Target, a bacterial nucleotidyltransferase (possibly a single domain of it): MAAQPDPRLTRFREELLPIIMRVFAPDRVIAFGSRTRGEALRSSDLDLIVVARSFANVPWVDRQARVQEAIGAPFAMDFLCYTPEEFARKVEEFGVVQTAARTGIVLHPAAA

Starting binder, a nanobody: QVQLQESGGGLVQAGDSLRLSCAASGRTSIINAYGWFRQAPGKEREFVAGIRWNDGSTHYADFVKGRFTISRDNVKNTVYLQMNSLKPEDTAVYYCAADVTDNIPERERFWLYWGQGTQVTVSS

The two are predicted to dock like this:
Amino acid sequence: MAAQPDPRLTRFREELLPIIMRVFAPDRVIAFGSRTRGEALRSSDLDLIVVARSFANVPWVDRQARVQEAIGAPFAMDFLCYTPEEFARKVEEFGVVQTAARTGIVLHPAAA
Amino acid sequence: QVQLQESGGGLVQAGDSLRLSCAASGRTSIINAYGWFRQAPGKEREFVAGIRWNDGSTHYADFVKGRFTISRDNVKNTVYLQMNSLKPEDTAVYYCAADVTDNIPERERFWLYWGQGTQVTVSS
């Protein structure tokens, strides 16, 4: 069976992730949600967590816009953007971040 | 909160074996990977070995060359590093690390939780 059939996730990994790596130098990029489970509707957003130290000087409400602007977002995406310290706290709380960390697709760093 | 405590370090002769232990406590249910790093004086902390908690699969740094084995005890929430055929070059502080993902990356910045370290000294 094909490992990653979702076309938006494939396009993100190949075309958009390199831009995020260059612009934000993130510690982590994790995909989650319906597109990582093969359950996506055609119109479903691609859901991502981006963890980068550079977000520390950006107000929370502006972070997603910075990422979408940098990549020139070609389709609907939802970014949860954290500093490493914020991610460490959020992952200890029950919720979407903990679930995504445990069960999502880790796009960066690459698997060993 | 996840706490990691290493033990088992000490002074040994070249060719000897040591087994390091890392006891994990606190919210260990969120941890999907454990690893060992080491830091020799004047050098950067370097990856030694990692283990995925759910399936027990492992990854080793190239310099290990089969001399070290990482293992786990799920009941005790403990990770081990069996170090055989020790060389003076293995002298370092050994650190246990843990993370919420199971990728086992080799760079220290990708690991969330750290122990205090245990000294291993190998004399010639």

The site comprised a helical patch of the target (F87, A88, V91, E92 and A101), strand residues including D27, R28 and V106, and the tail from P109 to A112. The nanobody met it mainly through CDR3, its third binding loop. All replacements were in the binder, which is numbered sequentially rather than by an antibody scheme. Structures and outcomes alike came from computation, and no affinity was measured.

## Candidate 1

T101F, N103E and P105N altered CDR3, where T101 had touched target V106, N103 had contacted V106 and the tail, and P105 had rested on target P109. The candidate came out far behind the starting design in the prediction. With no reliable pose, the loss could not be traced to one replacement.

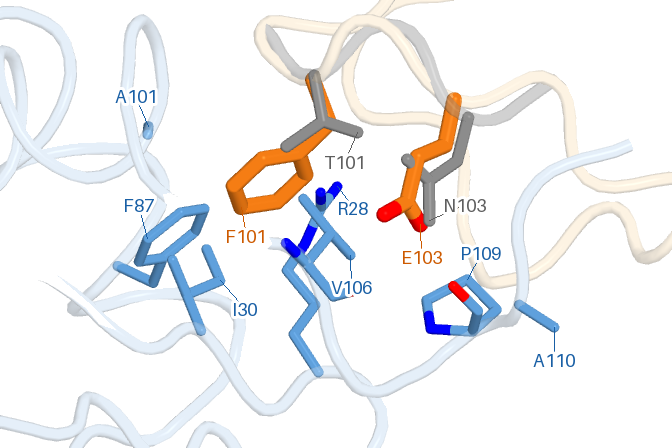
T101F and N103E overlaid on the earlier pose near target V106 and P109, with old side chains gray, new ones orange and target residues blue. The close-ups each come from a single predicted structure, whose polar contacts are dashed; only those that persist from model to model count as bonds in the text.

## Candidate 2

I30E in CDR1, H59N in CDR2 and R109E in CDR3 came together. I30 had grazed the target's V91, E92 and Q98, H59 had touched its A112, and R109 had lain near its like-charged R53. Predicted binding was greatly impaired, and the placement was uncertain. Any benefit from relieving the repulsion was apparently outweighed.

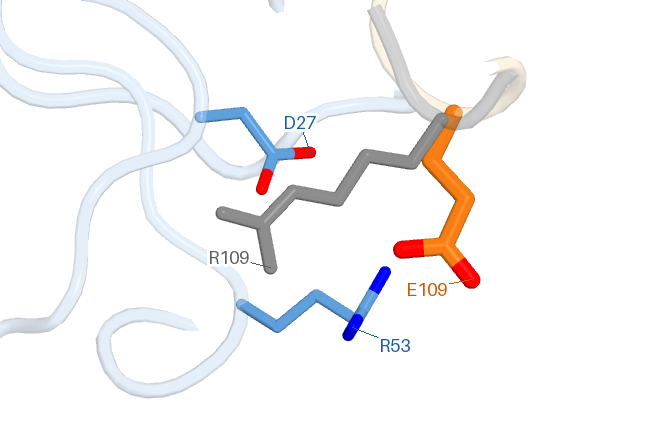
R109E overlaid on the earlier pose, with target D27 and R53.

## Candidate 3

T101I enlarged the threonine beside target V106 and removed its hydroxyl. This was predicted to impair binding. No dependable pose emerged, but a hydrophobic neighbor evidently did not guarantee room for a larger hydrophobic side chain.

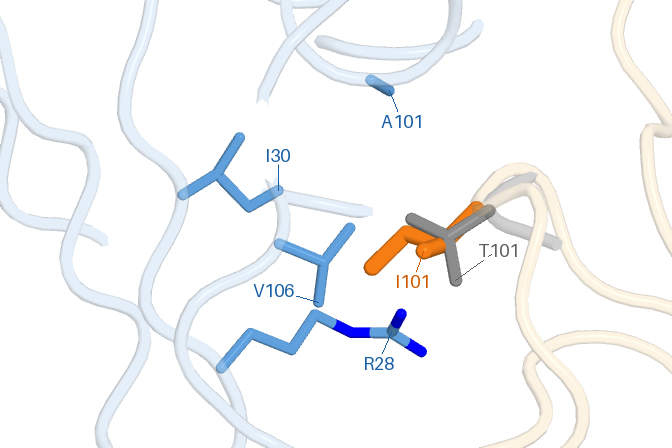
T101I with target R28, I30, A101 and V106.

## Candidate 4

T101F alone put an aromatic ring in place of the same contact with target V106. It came out behind in the prediction, again without a settled pose. Crowding could explain both this result and that of isoleucine.

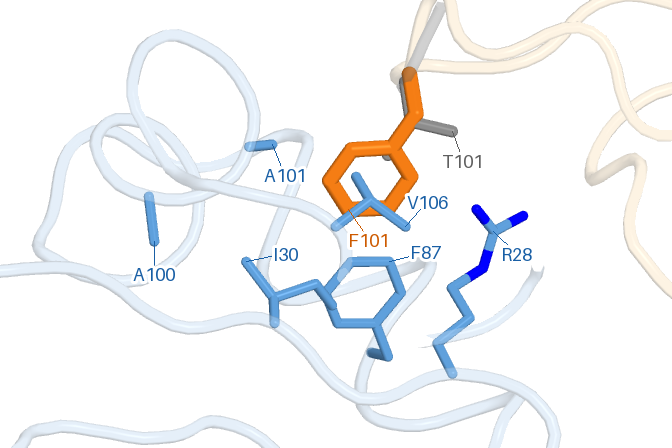
T101F with target residues including F87, A101 and V106.

## Candidate 5

D99V, N103V and Y113V replaced three polar CDR3 residues. On the target, D99 had formed a salt bridge with R28, N103 had hydrogen-bonded to the tail, and Y113 had hydrogen-bonded to E92. The candidate fell far behind in the prediction and could not be placed reliably. Valine's side chain can make none of these bonds, a plausible cause.

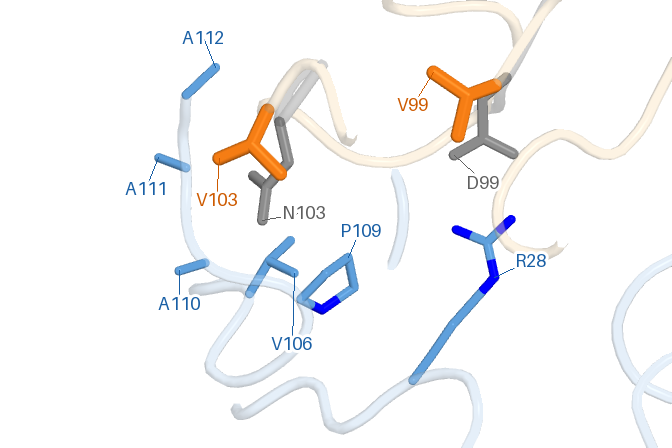
N103V and D99V overlaid on the earlier pose, with target R28, V106 and the tail.

## Candidate 6

R52L in CDR2 accompanied F110W and Y113P. R52 had brushed target A112, F110 had lain against target D27 and P109 with its backbone bonded to R28, and Y113 had bonded to target E92. The prediction showed a large loss and no trustworthy pose. Proline removes the hydroxyl and restricts the backbone, although the other replacements may also have contributed.

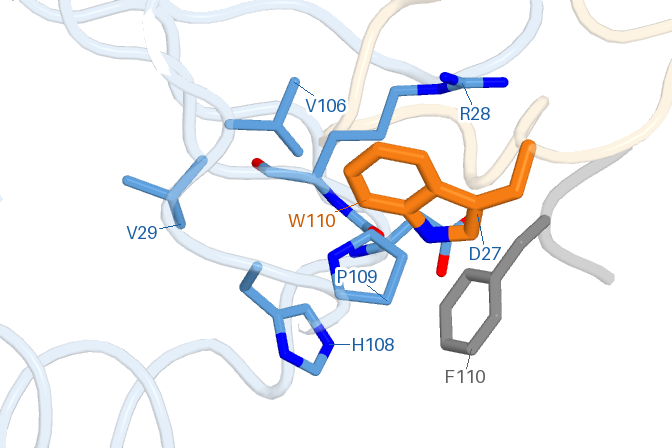
F110W overlaid on the earlier pose, with target residues including D27, H108 and P109.

## Candidate 7

T101V, N103E and F110Y changed residues that had touched the target's V106, its tail, and its D27 and P109, respectively. Together they were predicted to impair binding severely, leaving the pose unresolved. N103E was shared with candidate 1, making it a suspect without proving it responsible.

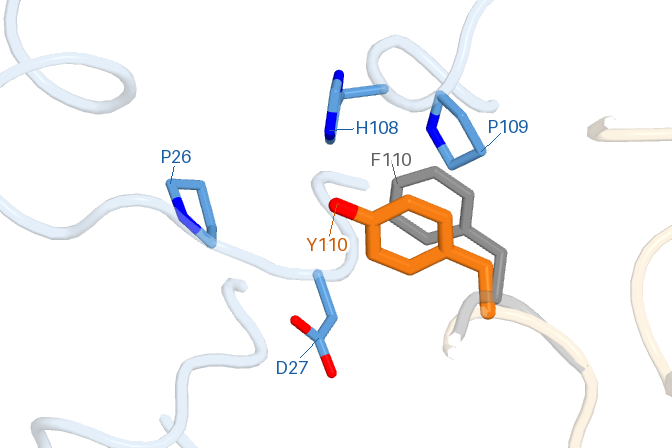
F110Y overlaid on the earlier pose, with target P26, D27, H108 and P109.

## Candidate 8

N32Q lengthened a CDR1 side chain that had scarcely reached target R102. It came out ahead in the prediction and became the running best. Q32 packed against R102 and hydrogen-bonded to the backbone of target A101, suggesting that the extra methylene supplied useful reach.

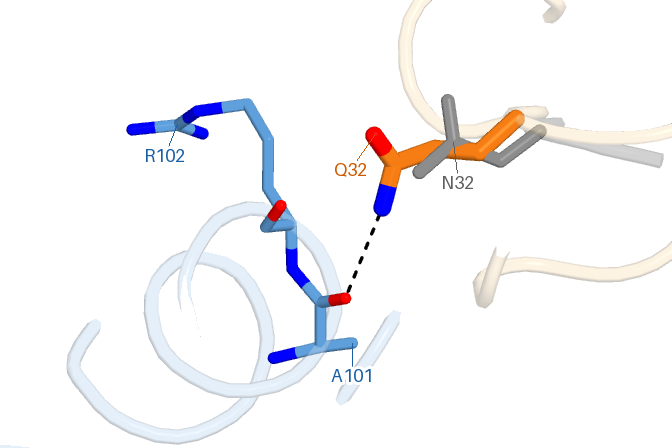
N32Q with target A101 and R102.

## Candidate 9

I30L, D99A and F110K were made in the new running best. I30 now lay against target E92 and Q98, D99 paired with target R28, and F110 contacted target R28 and P109. Predicted binding dropped steeply, with no reliable pose. Losing both a salt bridge and an aromatic ring was a likely cause, though neither loss was tested alone.

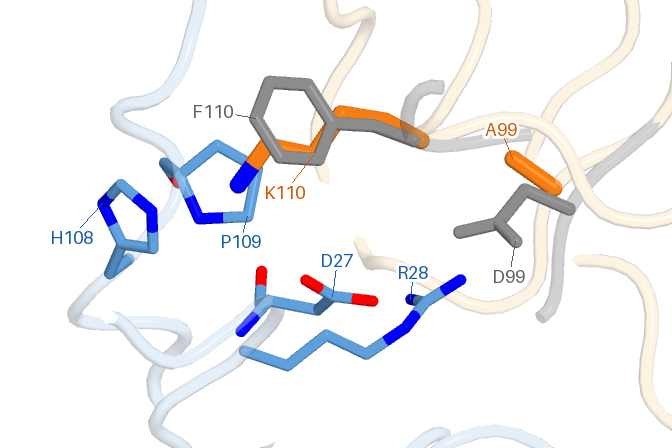
F110K and D99A overlaid on the earlier pose, with target D27, R28, H108 and P109.

## Candidate 10

E106A and R107E changed CDR3 residues without steady target contacts, while F110Y added a hydroxyl to the ring on target P109. The combination was predicted to improve binding, and all three were carried forward.

Y110 retained its backbone bond to target R28, packed against D27 and P109, and gained a hydrogen bond to H108. Binder A106 and E107 made no lasting contact, while binder Q1 and Q32 lost their bonds to target E92 and A101. The H108 bond offered a plausible explanation, but F110Y was never isolated and had also appeared in candidate 7.

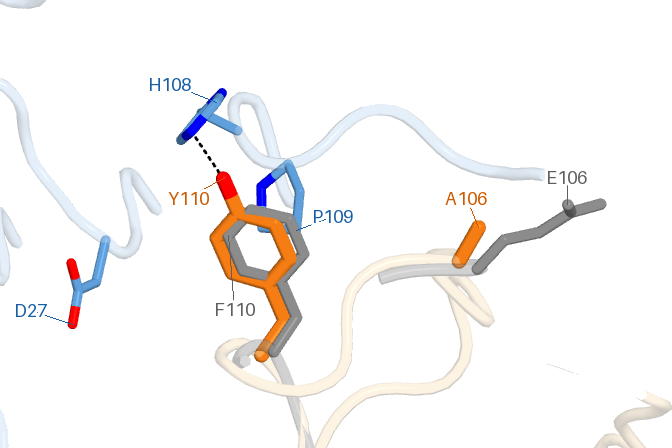
F110Y and E106A with target D27, H108 and P109.

## Candidate 11

T101L replaced the threonine that now touched target A101 and V106. It came out behind the running best in the prediction. Leucine kept both contacts and also reached target R28 and I30, so additional contact had not meant a better fit. The position seemed to favor threonine's size or hydroxyl.

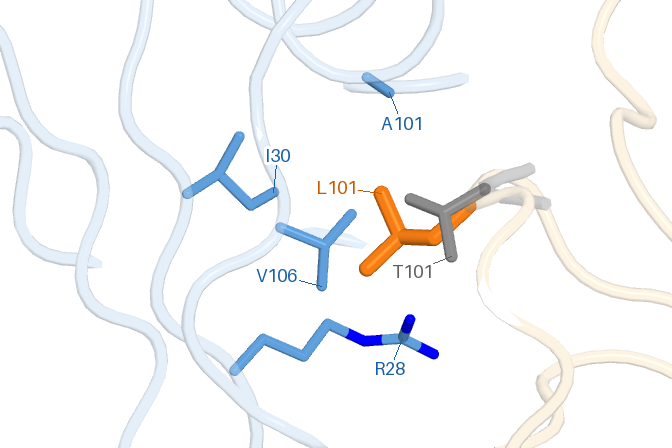
T101L with target R28, I30, A101 and V106.

## Candidate 12

N103D exchanged amide for carboxylate in a residue that packed against target V106 and A111 and bonded to the backbones of P109 and A112. Binding was predicted to be much weaker. D103 kept the other contacts but lost the P109 bond, and contacts regained elsewhere did not compensate. Asparagine can donate a hydrogen bond to a backbone carbonyl whereas charged aspartate cannot, which probably explained the loss.

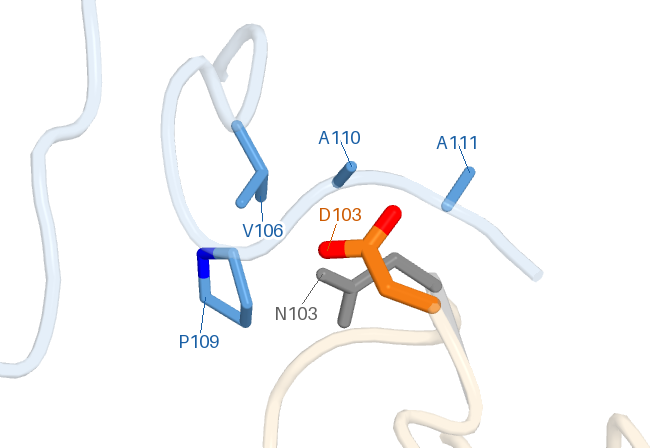
N103D with target V106, P109, A110 and A111.

## Candidate 13

T101N, N103L and Y110F altered the contacts with the target's A101 and V106, its tail, and its H108, respectively. This candidate trailed by a wide margin in the prediction and had no dependable pose. The hydrogen-bonding groups at 103 and 110 were both gone, but their separate effects could not be judged.

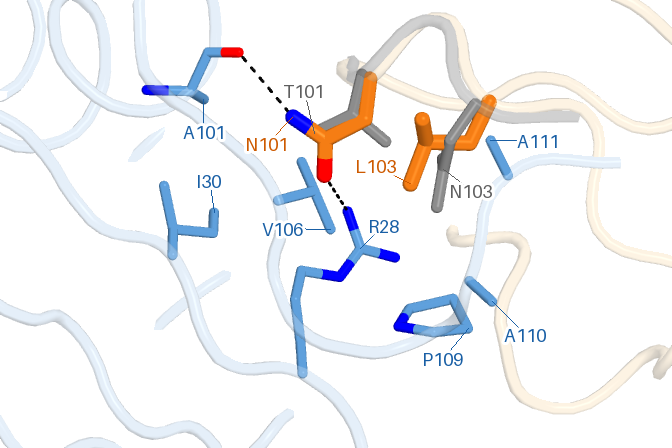
N103L and T101N with target residues including A101, V106 and P109.

## Candidate 14

N103Q and P105R changed two residues touching the target's tail, and L112I changed one that grazed its R28, F87, A88 and V91. The prediction put the candidate far behind. R105 bonded to the backbone of target A110 and I112 packed against target F87 and A88, but Q103 retained only target V106. The longer amide may have been unable to reproduce asparagine's geometry.

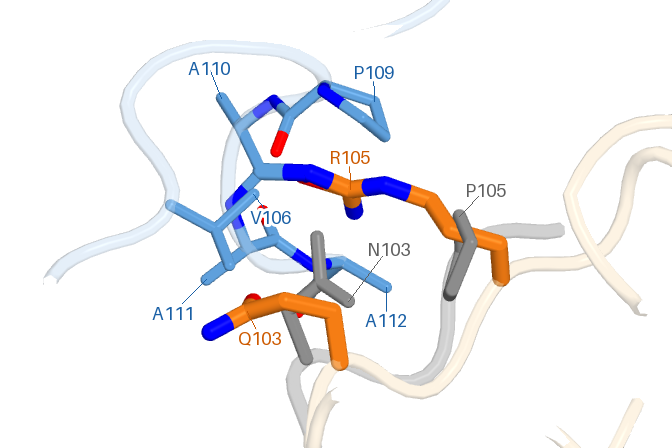
N103Q and P105R with target V106 and P109 through A112.

## Candidate 15

L112H put a polar ring in place of the leucine at the edge of the target's helical patch. It was predicted to impair binding greatly. The nanobody adopted a different pose, with H112 against target W60 and L80 and bonded to the backbone of F79. Histidine perhaps suited the original, largely nonpolar surroundings poorly.

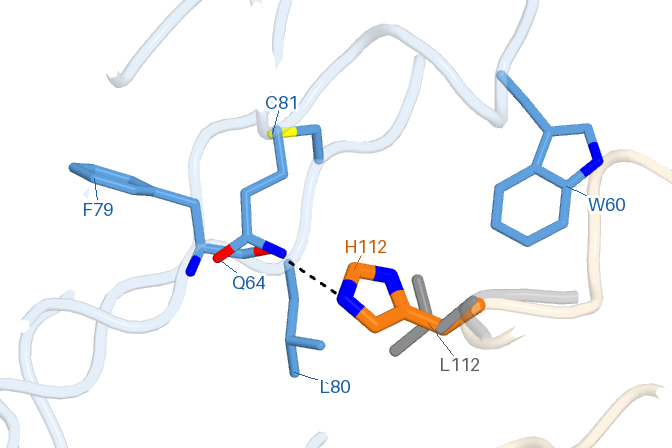
L112H with the old binder overlaid on the new pose, near target W60, F79 and L80.

## Candidate 16

D102N removed a negative charge from a CDR3 residue with no steady target contact. The candidate came out ahead in the prediction and became the running best. N102 made no steady contact either, while binder H59 and N103 lost their contacts with target A112. The contacts did not explain the gain.

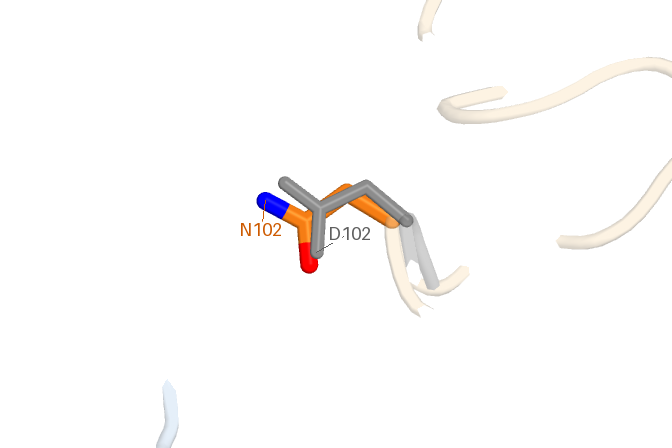
D102N, with no target residue close enough to be drawn.

## Candidate 17

L112R introduced a long, charged side chain where leucine had lightly touched target R28, A88 and V91. Predicted binding suffered badly. R112 packed against A88, and binder T101 and N102 gained hydrogen bonds, but binder V100 lost target F87 and A101, and binder I30 lost target Q98. Arginine seemed to disturb the neighboring hydrophobic packing.

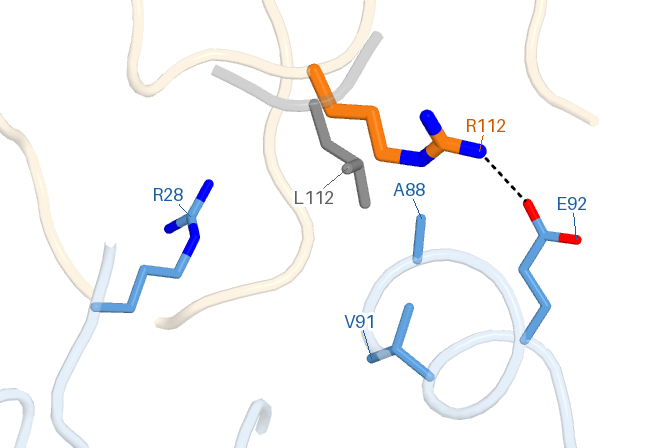
L112R with target R28, A88, V91 and E92.

## Candidate 18

T101F was tried in the updated running best, where threonine still touched target A101 and V106. It came out far behind in the prediction. The ring also reached target R28, I30 and F87, and binder Q32 and N103 regained hydrogen bonds. These contacts did not explain the loss, although bulk at 101 had repeatedly fared poorly.

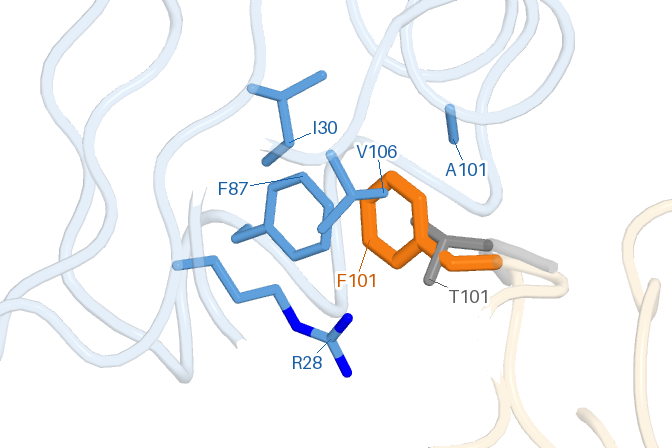
T101F with target R28, I30, F87, A101 and V106.

## What the predictions favored

The best design overall was candidate 16, carrying N32Q, D102N, E106A, R107E and F110Y. It came out far ahead of the start, with a confidently predicted interface.

Final sequence: QVQLQESGGGLVQAGDSLRLSCAASGRTSIIQAYGWFRQAPGKEREFVAGIRWNDGSTHYADFVKGRFTISRDNVKNTVYLQMNSLKPEDTAVYYCAADVTNNIPAEERYWLYWGQGTQVTVSS

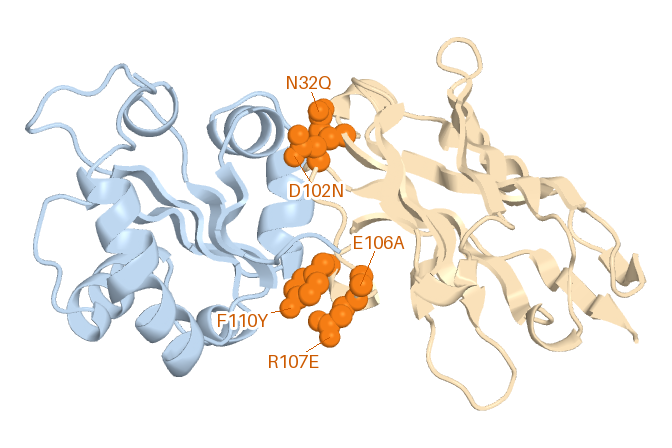
The final complex, with the target pale blue, the binder pale orange and the changed side chains as orange spheres.

The predictions favored a CDR3 combining compact side chains with well-placed polar groups. Binder V100 covered target F87, V91 and A101, while the small T101 fitted against target A101 and V106. Asparagine at 103 bonded to the backbone of target P109, with binder I104 and P105 also holding the tail. Tyrosine at 110 offered a ring for target P109 and a hydrogen bond to H108. Binder D99 paired with target R28, and binder R27 and Y113 bonded to target E92, although these contacts were never tested singly. Glutamine was preferred at 32, beside target R102, and asparagine at binder position 102.

The replacements to avoid, by these predictions, were larger hydrophobic residues at 101, aspartate at 103, and histidine or arginine at 112. Every combination that replaced N103 or D99 also fared poorly, so the predictions favored preserving those polar contacts over simply adding more contact.